A helical minibinder against a TadE-like protein from Nocardioides

The surface covered by this binder was mostly helical, and its chemistry changed along its length. On the target, a TadE-like domain-containing protein from Nocardioides, it ran from a greasy stretch of leucines and phenylalanines, through glutamines, to a charged patch rich in arginine.

The target sequence: MPLLFLILFGTLQYGFYFFSLQAGNQAAREAARRAAVGDMPTCTAFVDYVKSRVGRANFGNTITVKRTYTNAAPNTLPATEVGDLVTVTVSYRSIDMNVPFIPTPGGTAQIETSADTRVERVEALPAVAPETCS

The starting binder, 73 residues forming two helices: KIIRIILKIIALIRFQFYLQQKLQQEIEERRQRAQNEEEQEKAEEEIKELQDKFFDEMIKANIETIIEVMREL

The predicted pose of the binder on its target:
């Protein structure tokens, strides 16, 4: 029965989408926590960490990772200080099964999650200031 | 029959919802238990393993439901 298969595959697509959304939220939150303690100052190491935390939830699709630092004081030099805001944004697509007559969650199965936290330590940072990723 | 297929799809929906809620509960419990940085790191590794396990459970349930539906045809 074609209608029942549409309902079945719609169910699979929405289930995978919400799992991917949860995984992105957790990846962004944990990555921000690690950045807040000065871990992974290079962009390459940070992006690799976020990709490992997303795991299989991107279904092989490209993951875009942004990390930015906003100084607590506007005239603060680029060096990261305790109290600065680190923002991590993780973007990728979940599975899009293109089920007819059933709207794809997130439009095109797009996931975009972010987490903010304040820098807790600067003593854990290596000699090189943390990079902004974009 | 059609009724049995509908019941299997409903069971899948309920199971997917249960998995999502259970995963969130397990994650929150581990984060609340962690009292220091060492325990936080251990908790995050356990959370990563839980996410992987629940992903596998979802795939397994999806495949089993597909097979059961095809048998009813």
């Amino acid at each position: 029965m074609p209608l029942l298969f549409l309902i079945l595959f719609g169910t699979l697509q929405y289930g995978f989408y919400f799992f991917s959304l949860q995984a992105g939220n957790q990846a962004a939150r944990e990555a921000a926590r690690r950045a807040a303690v000065g871990d992974m100052p290079t962009c390459t190491a940070f992006v690799d960490y976020v990709k490992s935390r997303v795991g299989r939830a991107n279904f092989g699709n490209t993951i875009t990772v942004k990390r930015t630092y906003t100084n607590a004081a506007p005239n603060t030099l680029p060096a990261t200080e305790v109290g600065d805001l680190v923002t991590v944004t993780v973007s990728y697509r979940s599975i899009d099964m293109n089920v007819p007559f059933i709207p794809t969650p997130g439009g095109t199965a797009q996931i975009e999650t972010s987490a903010d936290t304040r820098v807790e330590r600067v003593e854990a940072l290596p000699a090189v200031a943390p990079e902004t990723c974009s | 029959k059609i009724i049995r297929i509908i019941l299997k799809i409903i069971a899948l929906i309920r199971f997917q919802f249960y998995l999502q809620q259970k995963l969130q509960q397990e994650i929150e419990e581990r984060r609340q238990r962690a009292q220091n940085e060492e325990e936080q790191e251990k908790a995050e590794e356990e959370i990563k393993e839980l996410q992987d396990k629940f992903f596998d459970e979802m795939i397994k349930a999806n495949i089993e439901t597909i097979i059961e539906v095809m048998r009813e045809l």

Every structure and binding effect here came from a model, and none was measured in an experiment. Each trial altered the working design, meaning the best binder up to that point, and was compared with it.

The first trial changed binder Ile9 to Val and Ile66 to Arg. Ile9 had rested against the target's Ile7 and Leu8, and Ile66 against its Leu12. Scoring placed the pair far below the working design in predicted binding. The model could not place this binder reliably. A shorter side chain and a charge may both have suited the greasy surface poorly, but their effects could not be separated.

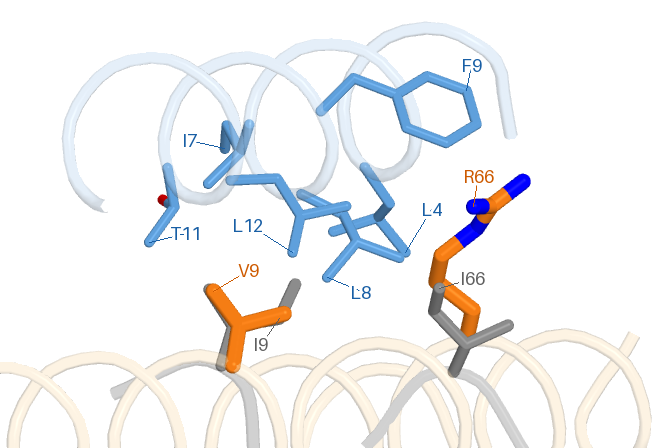
Binder Ile9 to Val and Ile66 to Arg near target Ile7, Leu8 and Leu12, with old side chains gray, new ones orange and target residues blue. Only one of the repeated predictions is pictured each time, with dashes for its possible hydrogen bonds; the description keeps to bonds found in a majority of the models.

Next came Gln51 to Ala, at a binder residue that lay against the target's Gln26 and hydrogen-bonded to its Arg53. The predicted verdict was much weaker binding. No dependable pose emerged, suggesting that glutamine's reach and polar tip had helped seat the starting binder.

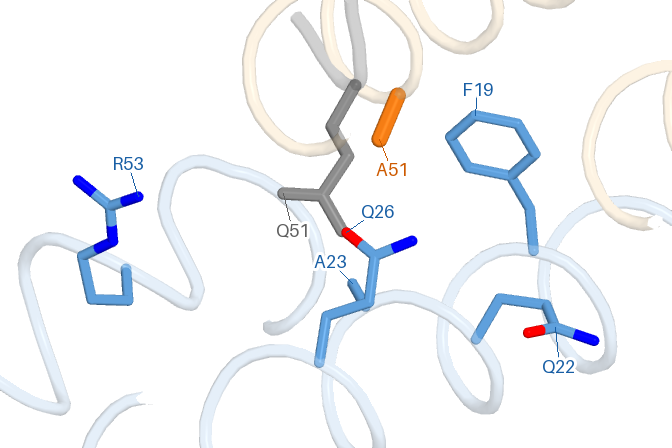
Binder Gln51 to Ala, with target Phe19, Gln26 and Arg53.

The third trial paired Asn62 to Leu with Val69 to Thr. In the binder, Asn62 had touched target Leu12, while Val69 only grazed target Phe5. Together they pushed predicted binding downward. The binder's position became uncertain, leaving no contacts to show which substitution was responsible.

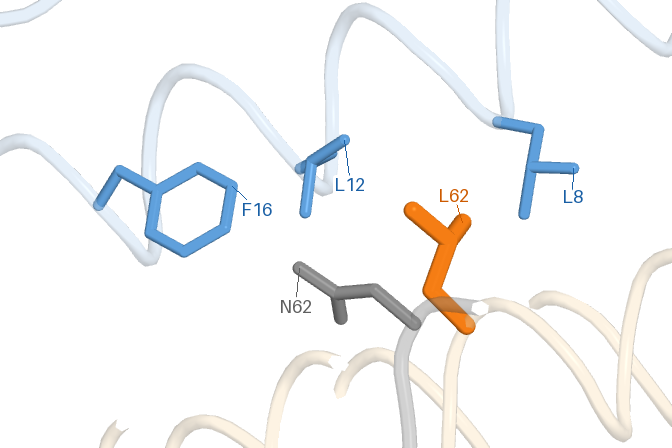
Binder Asn62 to Leu, with target Leu8, Leu12 and Phe16.

Trial four changed Glu41 to Gln and Glu44 to Met. Binder Glu41 had formed salt bridges with target Arg33 and Arg34, and Glu44 with target Arg53; both sat near the target's negative Glu30. So edited, the binder was expected to bind about as strongly, and the working design stayed. Gln41 merely brushed Arg34, while Met44 lay against Glu30 and made a backbone hydrogen bond with Arg53. Relief from repulsion may have offset the lost salt bridges.

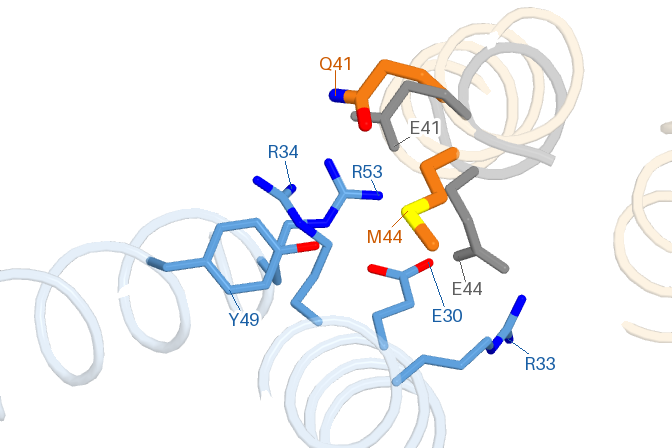
Binder Glu41 to Gln and Glu44 to Met, with target Glu30, Arg33, Arg34 and Arg53.

In trial five the substitution was Ile5 to Trp, where the binder's first helix met target Leu4. What followed for predicted binding was impairment. Tryptophan kept Leu4 and reached target Met1, but binder Ile13 lost target Thr11, and binder Glu41 lost its bridge to target Arg33. The bulky ring may have shifted the whole binder.

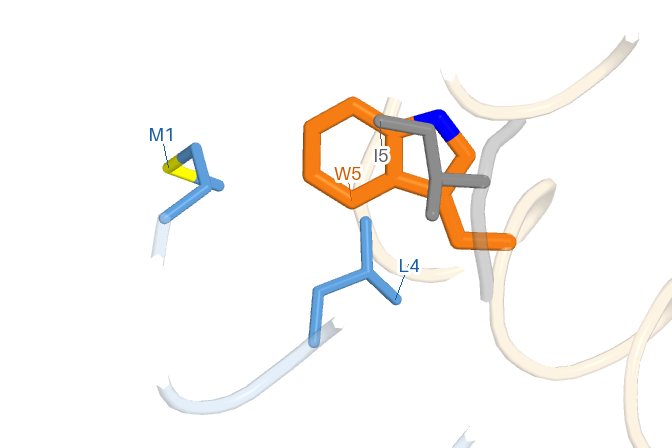
Binder Ile5 to Trp, with target Met1 and Leu4.

Trial six combined Leu12 to Arg with Phe54 to Asp. Binder Leu12 had leaned on target Thr11, and Phe54 had scarcely reached target Phe19. From what the model said, the pair likely diminished binding. With no trustworthy pose, the cause stayed open, though both substitutions put charge near an uncharged surface.

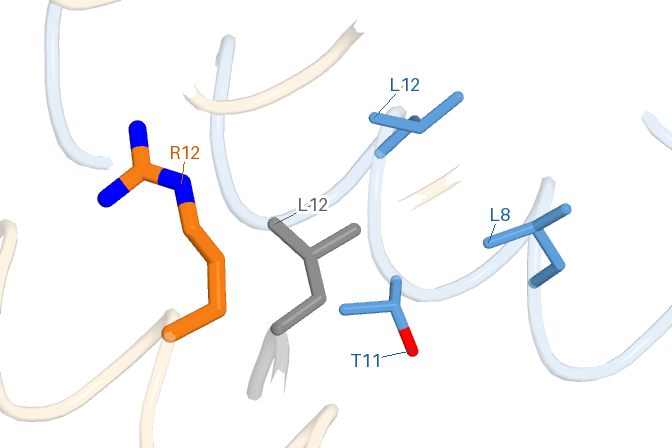
Binder Leu12 to Arg, with target Leu8, Thr11 and Leu12.

Trial seven made Glu41 to Asp, shortening the binder acid that bridged target Arg33 and Arg34. Predicted binding came out far above the working design, and this variant took its place. Aspartate kept both bridges and remained near target Glu30. Binder Gln40 now lay against Arg33 and hydrogen-bonded to it, and binder Glu37 met target Val37, although binder Glu44 lost its bridge to target Arg53. The shorter acid probably let the helix settle closer to this patch.

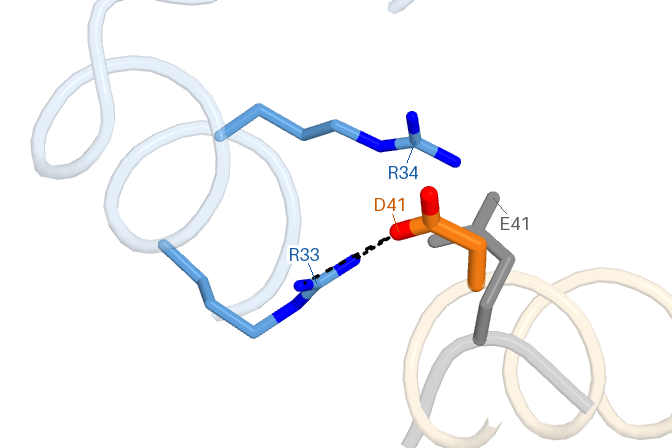
Binder Glu41 to Asp, with target Arg33 and Arg34.

With Asp41 in place, trial eight changed Gln51 to Tyr and Phe55 to Asp. Binder Gln51 by now made only glancing contacts, whereas Phe55 nestled among the target's Phe16, Phe19, Arg56 and Phe59. In the model's verdict, binding worsened sharply. No convincing complex formed. Putting an acid into an aromatic cluster was a plausible cause, though the tyrosine may have contributed.

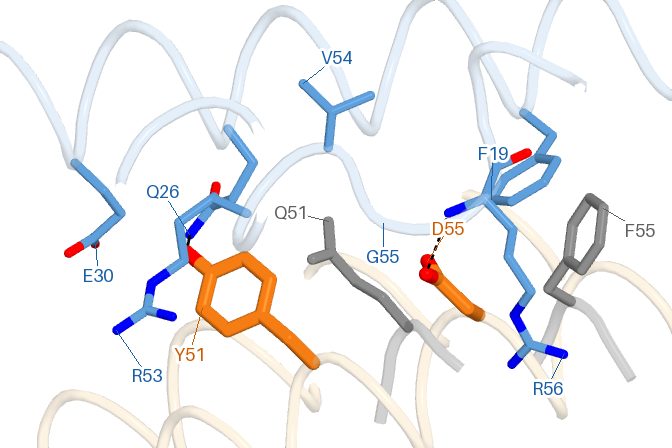
Binder Gln51 to Tyr and Phe55 to Asp, with target Phe19, Gln26, Arg53 and Arg56.

Trial nine was Glu44 to Ile. This binder glutamate lay against target Glu30 and made a backbone hydrogen bond with target Arg53. The substitution drove predicted binding steeply downward. Isoleucine kept both contacts, but binder Glu37 and Gln40 lost those they had recently gained. Since methionine had been tolerated here in an earlier pair, the branched shape may have mattered more than the missing charge.

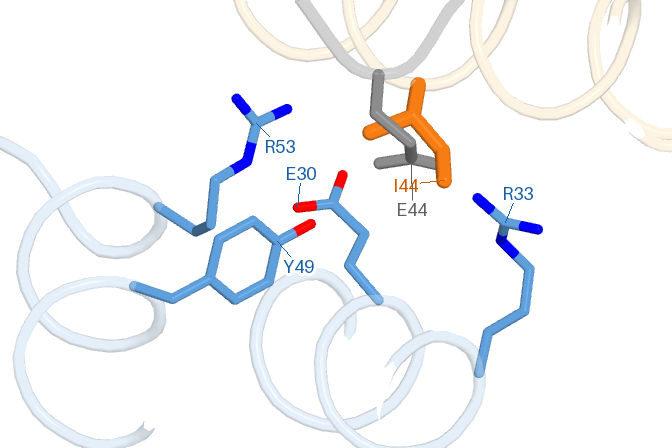
Binder Glu44 to Ile, with target Glu30, Arg33, Tyr49 and Arg53.

Trial ten changed Lys48 to Gln, where the binder's lysine rested on target Arg53 despite their shared positive charge. The edited binder was predicted to hold on about as strongly and was not kept. Glutamine stayed against Arg53 and hydrogen-bonded to the target backbone at Ser52 and Arg53. Apparently those bonds and the removal of repulsion were worth little overall.

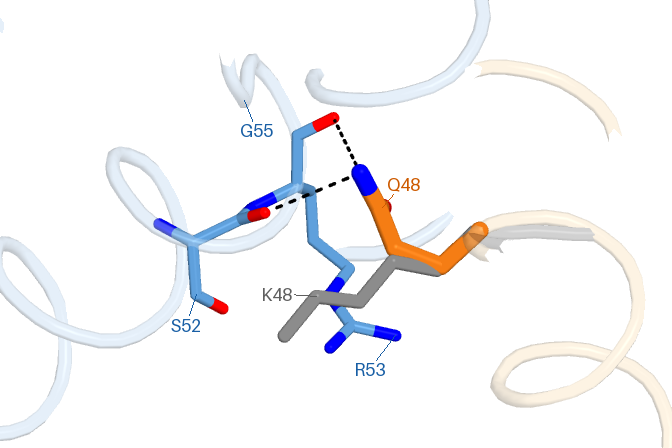
Binder Lys48 to Gln, with target Ser52, Arg53 and Gly55.

Trial eleven joined Glu44 to Lys with Gln51 to Ile, altering the binder acid beside target Glu30 and the glutamine that skimmed target Gln26. The predicted consequence was severe impairment. Ile51 settled against target Ala23 and Gln26, while Lys44 brought positive charge near target Arg34, and the first helix lost some contacts. Repulsion may have hurt, but neither substitution was tested alone.

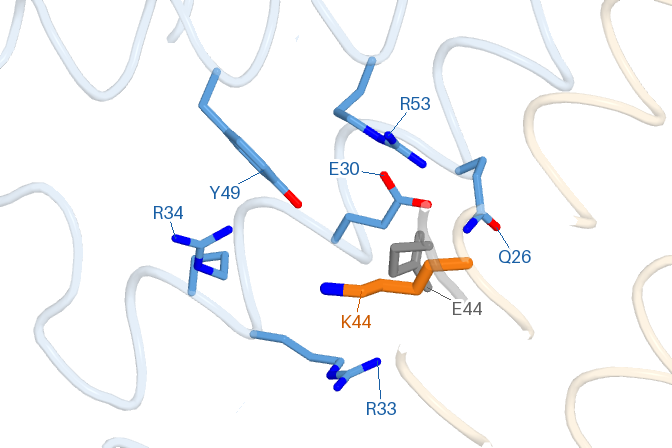
Binder Glu44 to Lys, with target Glu30, Arg33, Arg34 and Arg53.

Trial twelve was Asp56 to Phe, at the binder's salt bridge with target Arg56. According to the model, this likely weakened binding greatly. The ring found no lasting partner, and far away binder Ile9 left target Ile7 and Leu8. The arginine seemed to need a polar partner here.

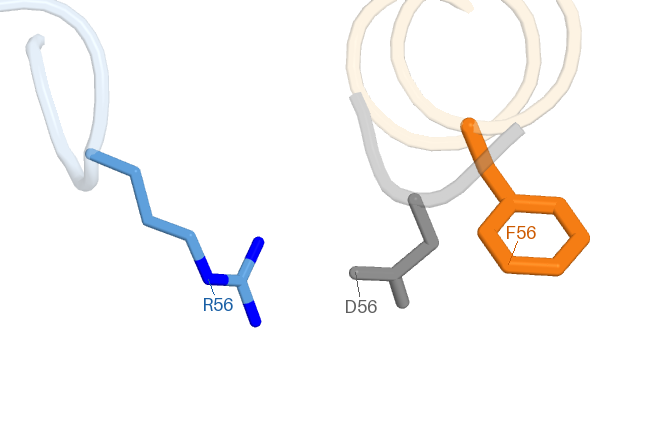
Binder Asp56 to Phe, with target Arg56.

Trial thirteen combined Leu12 to Glu, at the binder's contact with target Thr11, and Asp56 to Asn, at that same salt bridge. The pair scored roughly level with the working design in predicted binding, and was set aside. Glu12 only brushed target Leu8 and Leu12, while Asn56 hydrogen-bonded to target Arg56. A neutral polar partner could apparently serve that arginine, at least in this combination.

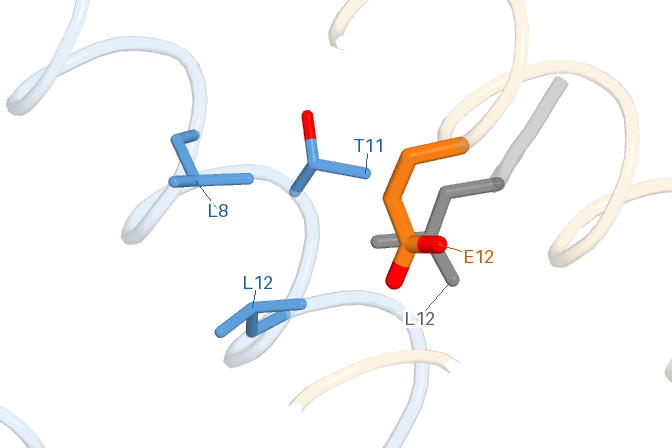
Binder Leu12 to Glu, with target Leu8, Thr11 and Leu12.

Trial fourteen changed Glu26 to Leu and Lys48 to Met. Binder Glu26 had no persistent target contact, and Lys48 lay on target Arg53. The predicted verdict was improved binding, and this became the working design. Leu26 also stayed clear of the target, while Met48 lay on Arg53 without repulsion. Binder Glu44 gained bridges to target Arg33 and Arg34, and binder Gln16 hydrogen-bonded to the backbone of target Thr11. Methionine may have suited the arginine's hydrocarbon stem, but the credit belonged to the pair.

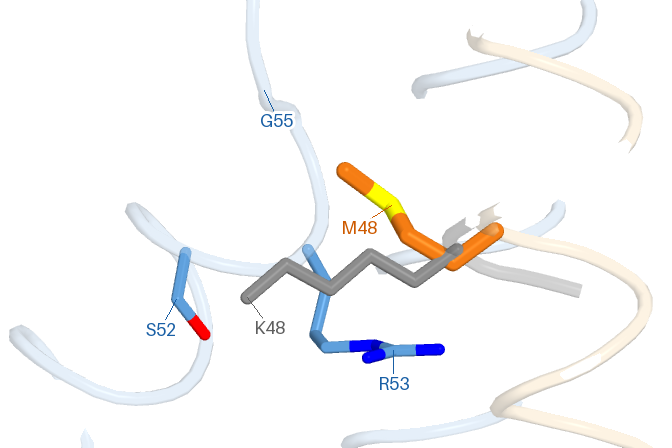
Binder Lys48 to Met, with target Ser52, Arg53 and Gly55.

Trial fifteen made Met48 to Leu at that contact with target Arg53. This moved predicted binding essentially nowhere, so methionine stayed. Leucine rested on the same arginine, suggesting that either nonpolar shape fitted.

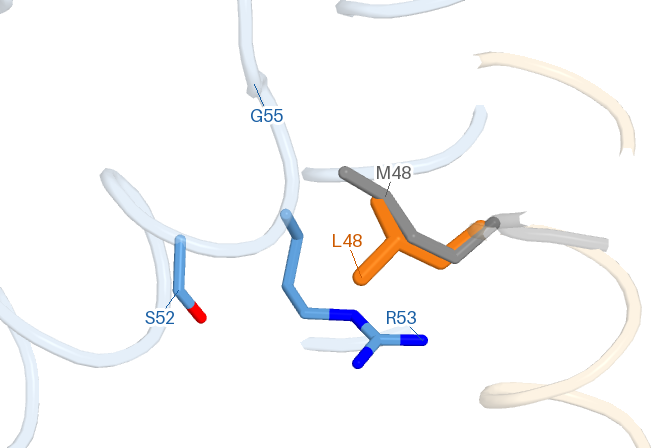
Binder Met48 to Leu, with target Ser52, Arg53 and Gly55.

Trial sixteen changed Phe55 to Met, at the binder residue cradled by target Phe16, Phe19, Arg56 and Phe59. With this substitution, the binder was expected to bind less strongly. Methionine lost Phe16 while keeping the others, and binder Glu44 lost its bridges to target Arg33 and Arg34. A broad ring probably filled this site better than a slender chain.

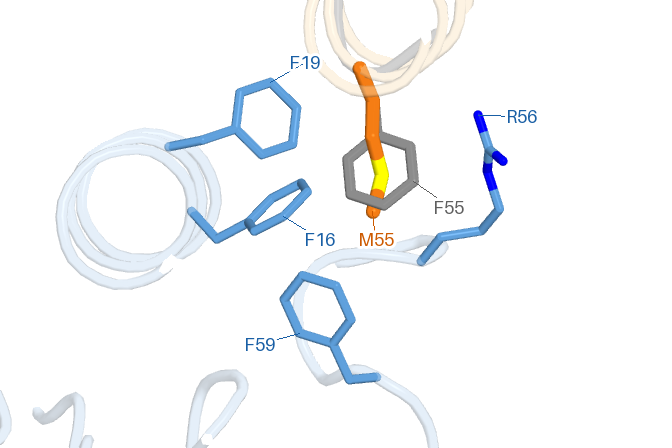
Binder Phe55 to Met, with target Phe16, Phe19, Arg56 and Phe59.

The best design overall came from trial fourteen and carried Glu26 to Leu, Glu41 to Asp and Lys48 to Met. It was predicted to bind far better than the start, with a confidently modelled interface.

Its sequence: KIIRIILKIIALIRFQFYLQQKLQQLIEERRQRAQNEEEQDKAEEEIMELQDKFFDEMIKANIETIIEVMREL

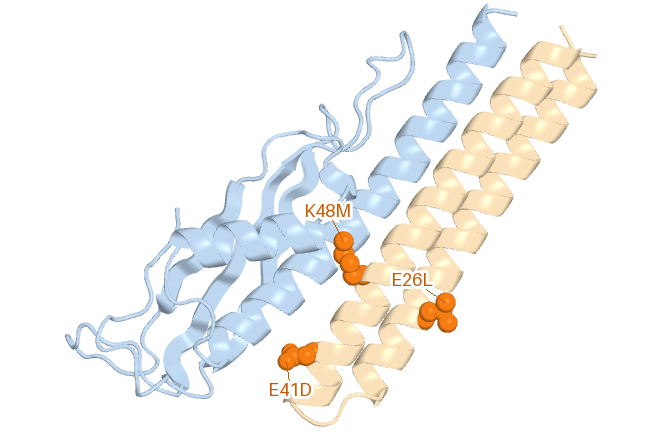
The whole final complex, with the target pale blue, the binder pale orange and side chains that differ from the start as orange spheres.

Along the target's greasy stretch, the predictions favored keeping the binder's nonpolar face, including Ile5, Ile9, Met58, Ile59 and Ile66, and an aromatic ring at binder position 55 among the target's phenylalanines. At the charged patch, they favored a short acid at binder position 41 for target Arg33 and Arg34, supported by Gln40 and Glu44. Binder position 56 suited a small polar partner for target Arg56, and position 48 took methionine or leucine against target Arg53, with Leu26 present. Glutamine remained the safest choice at binder position 51.

The predictions argued against tryptophan at binder position 5, isoleucine at 44, alanine at 51, methionine at 55 and phenylalanine at 56. Less certainly, because the evidence came from paired substitutions, they discouraged charge at binder positions 55 and 66, and a positive side chain at 44 facing the target's arginines.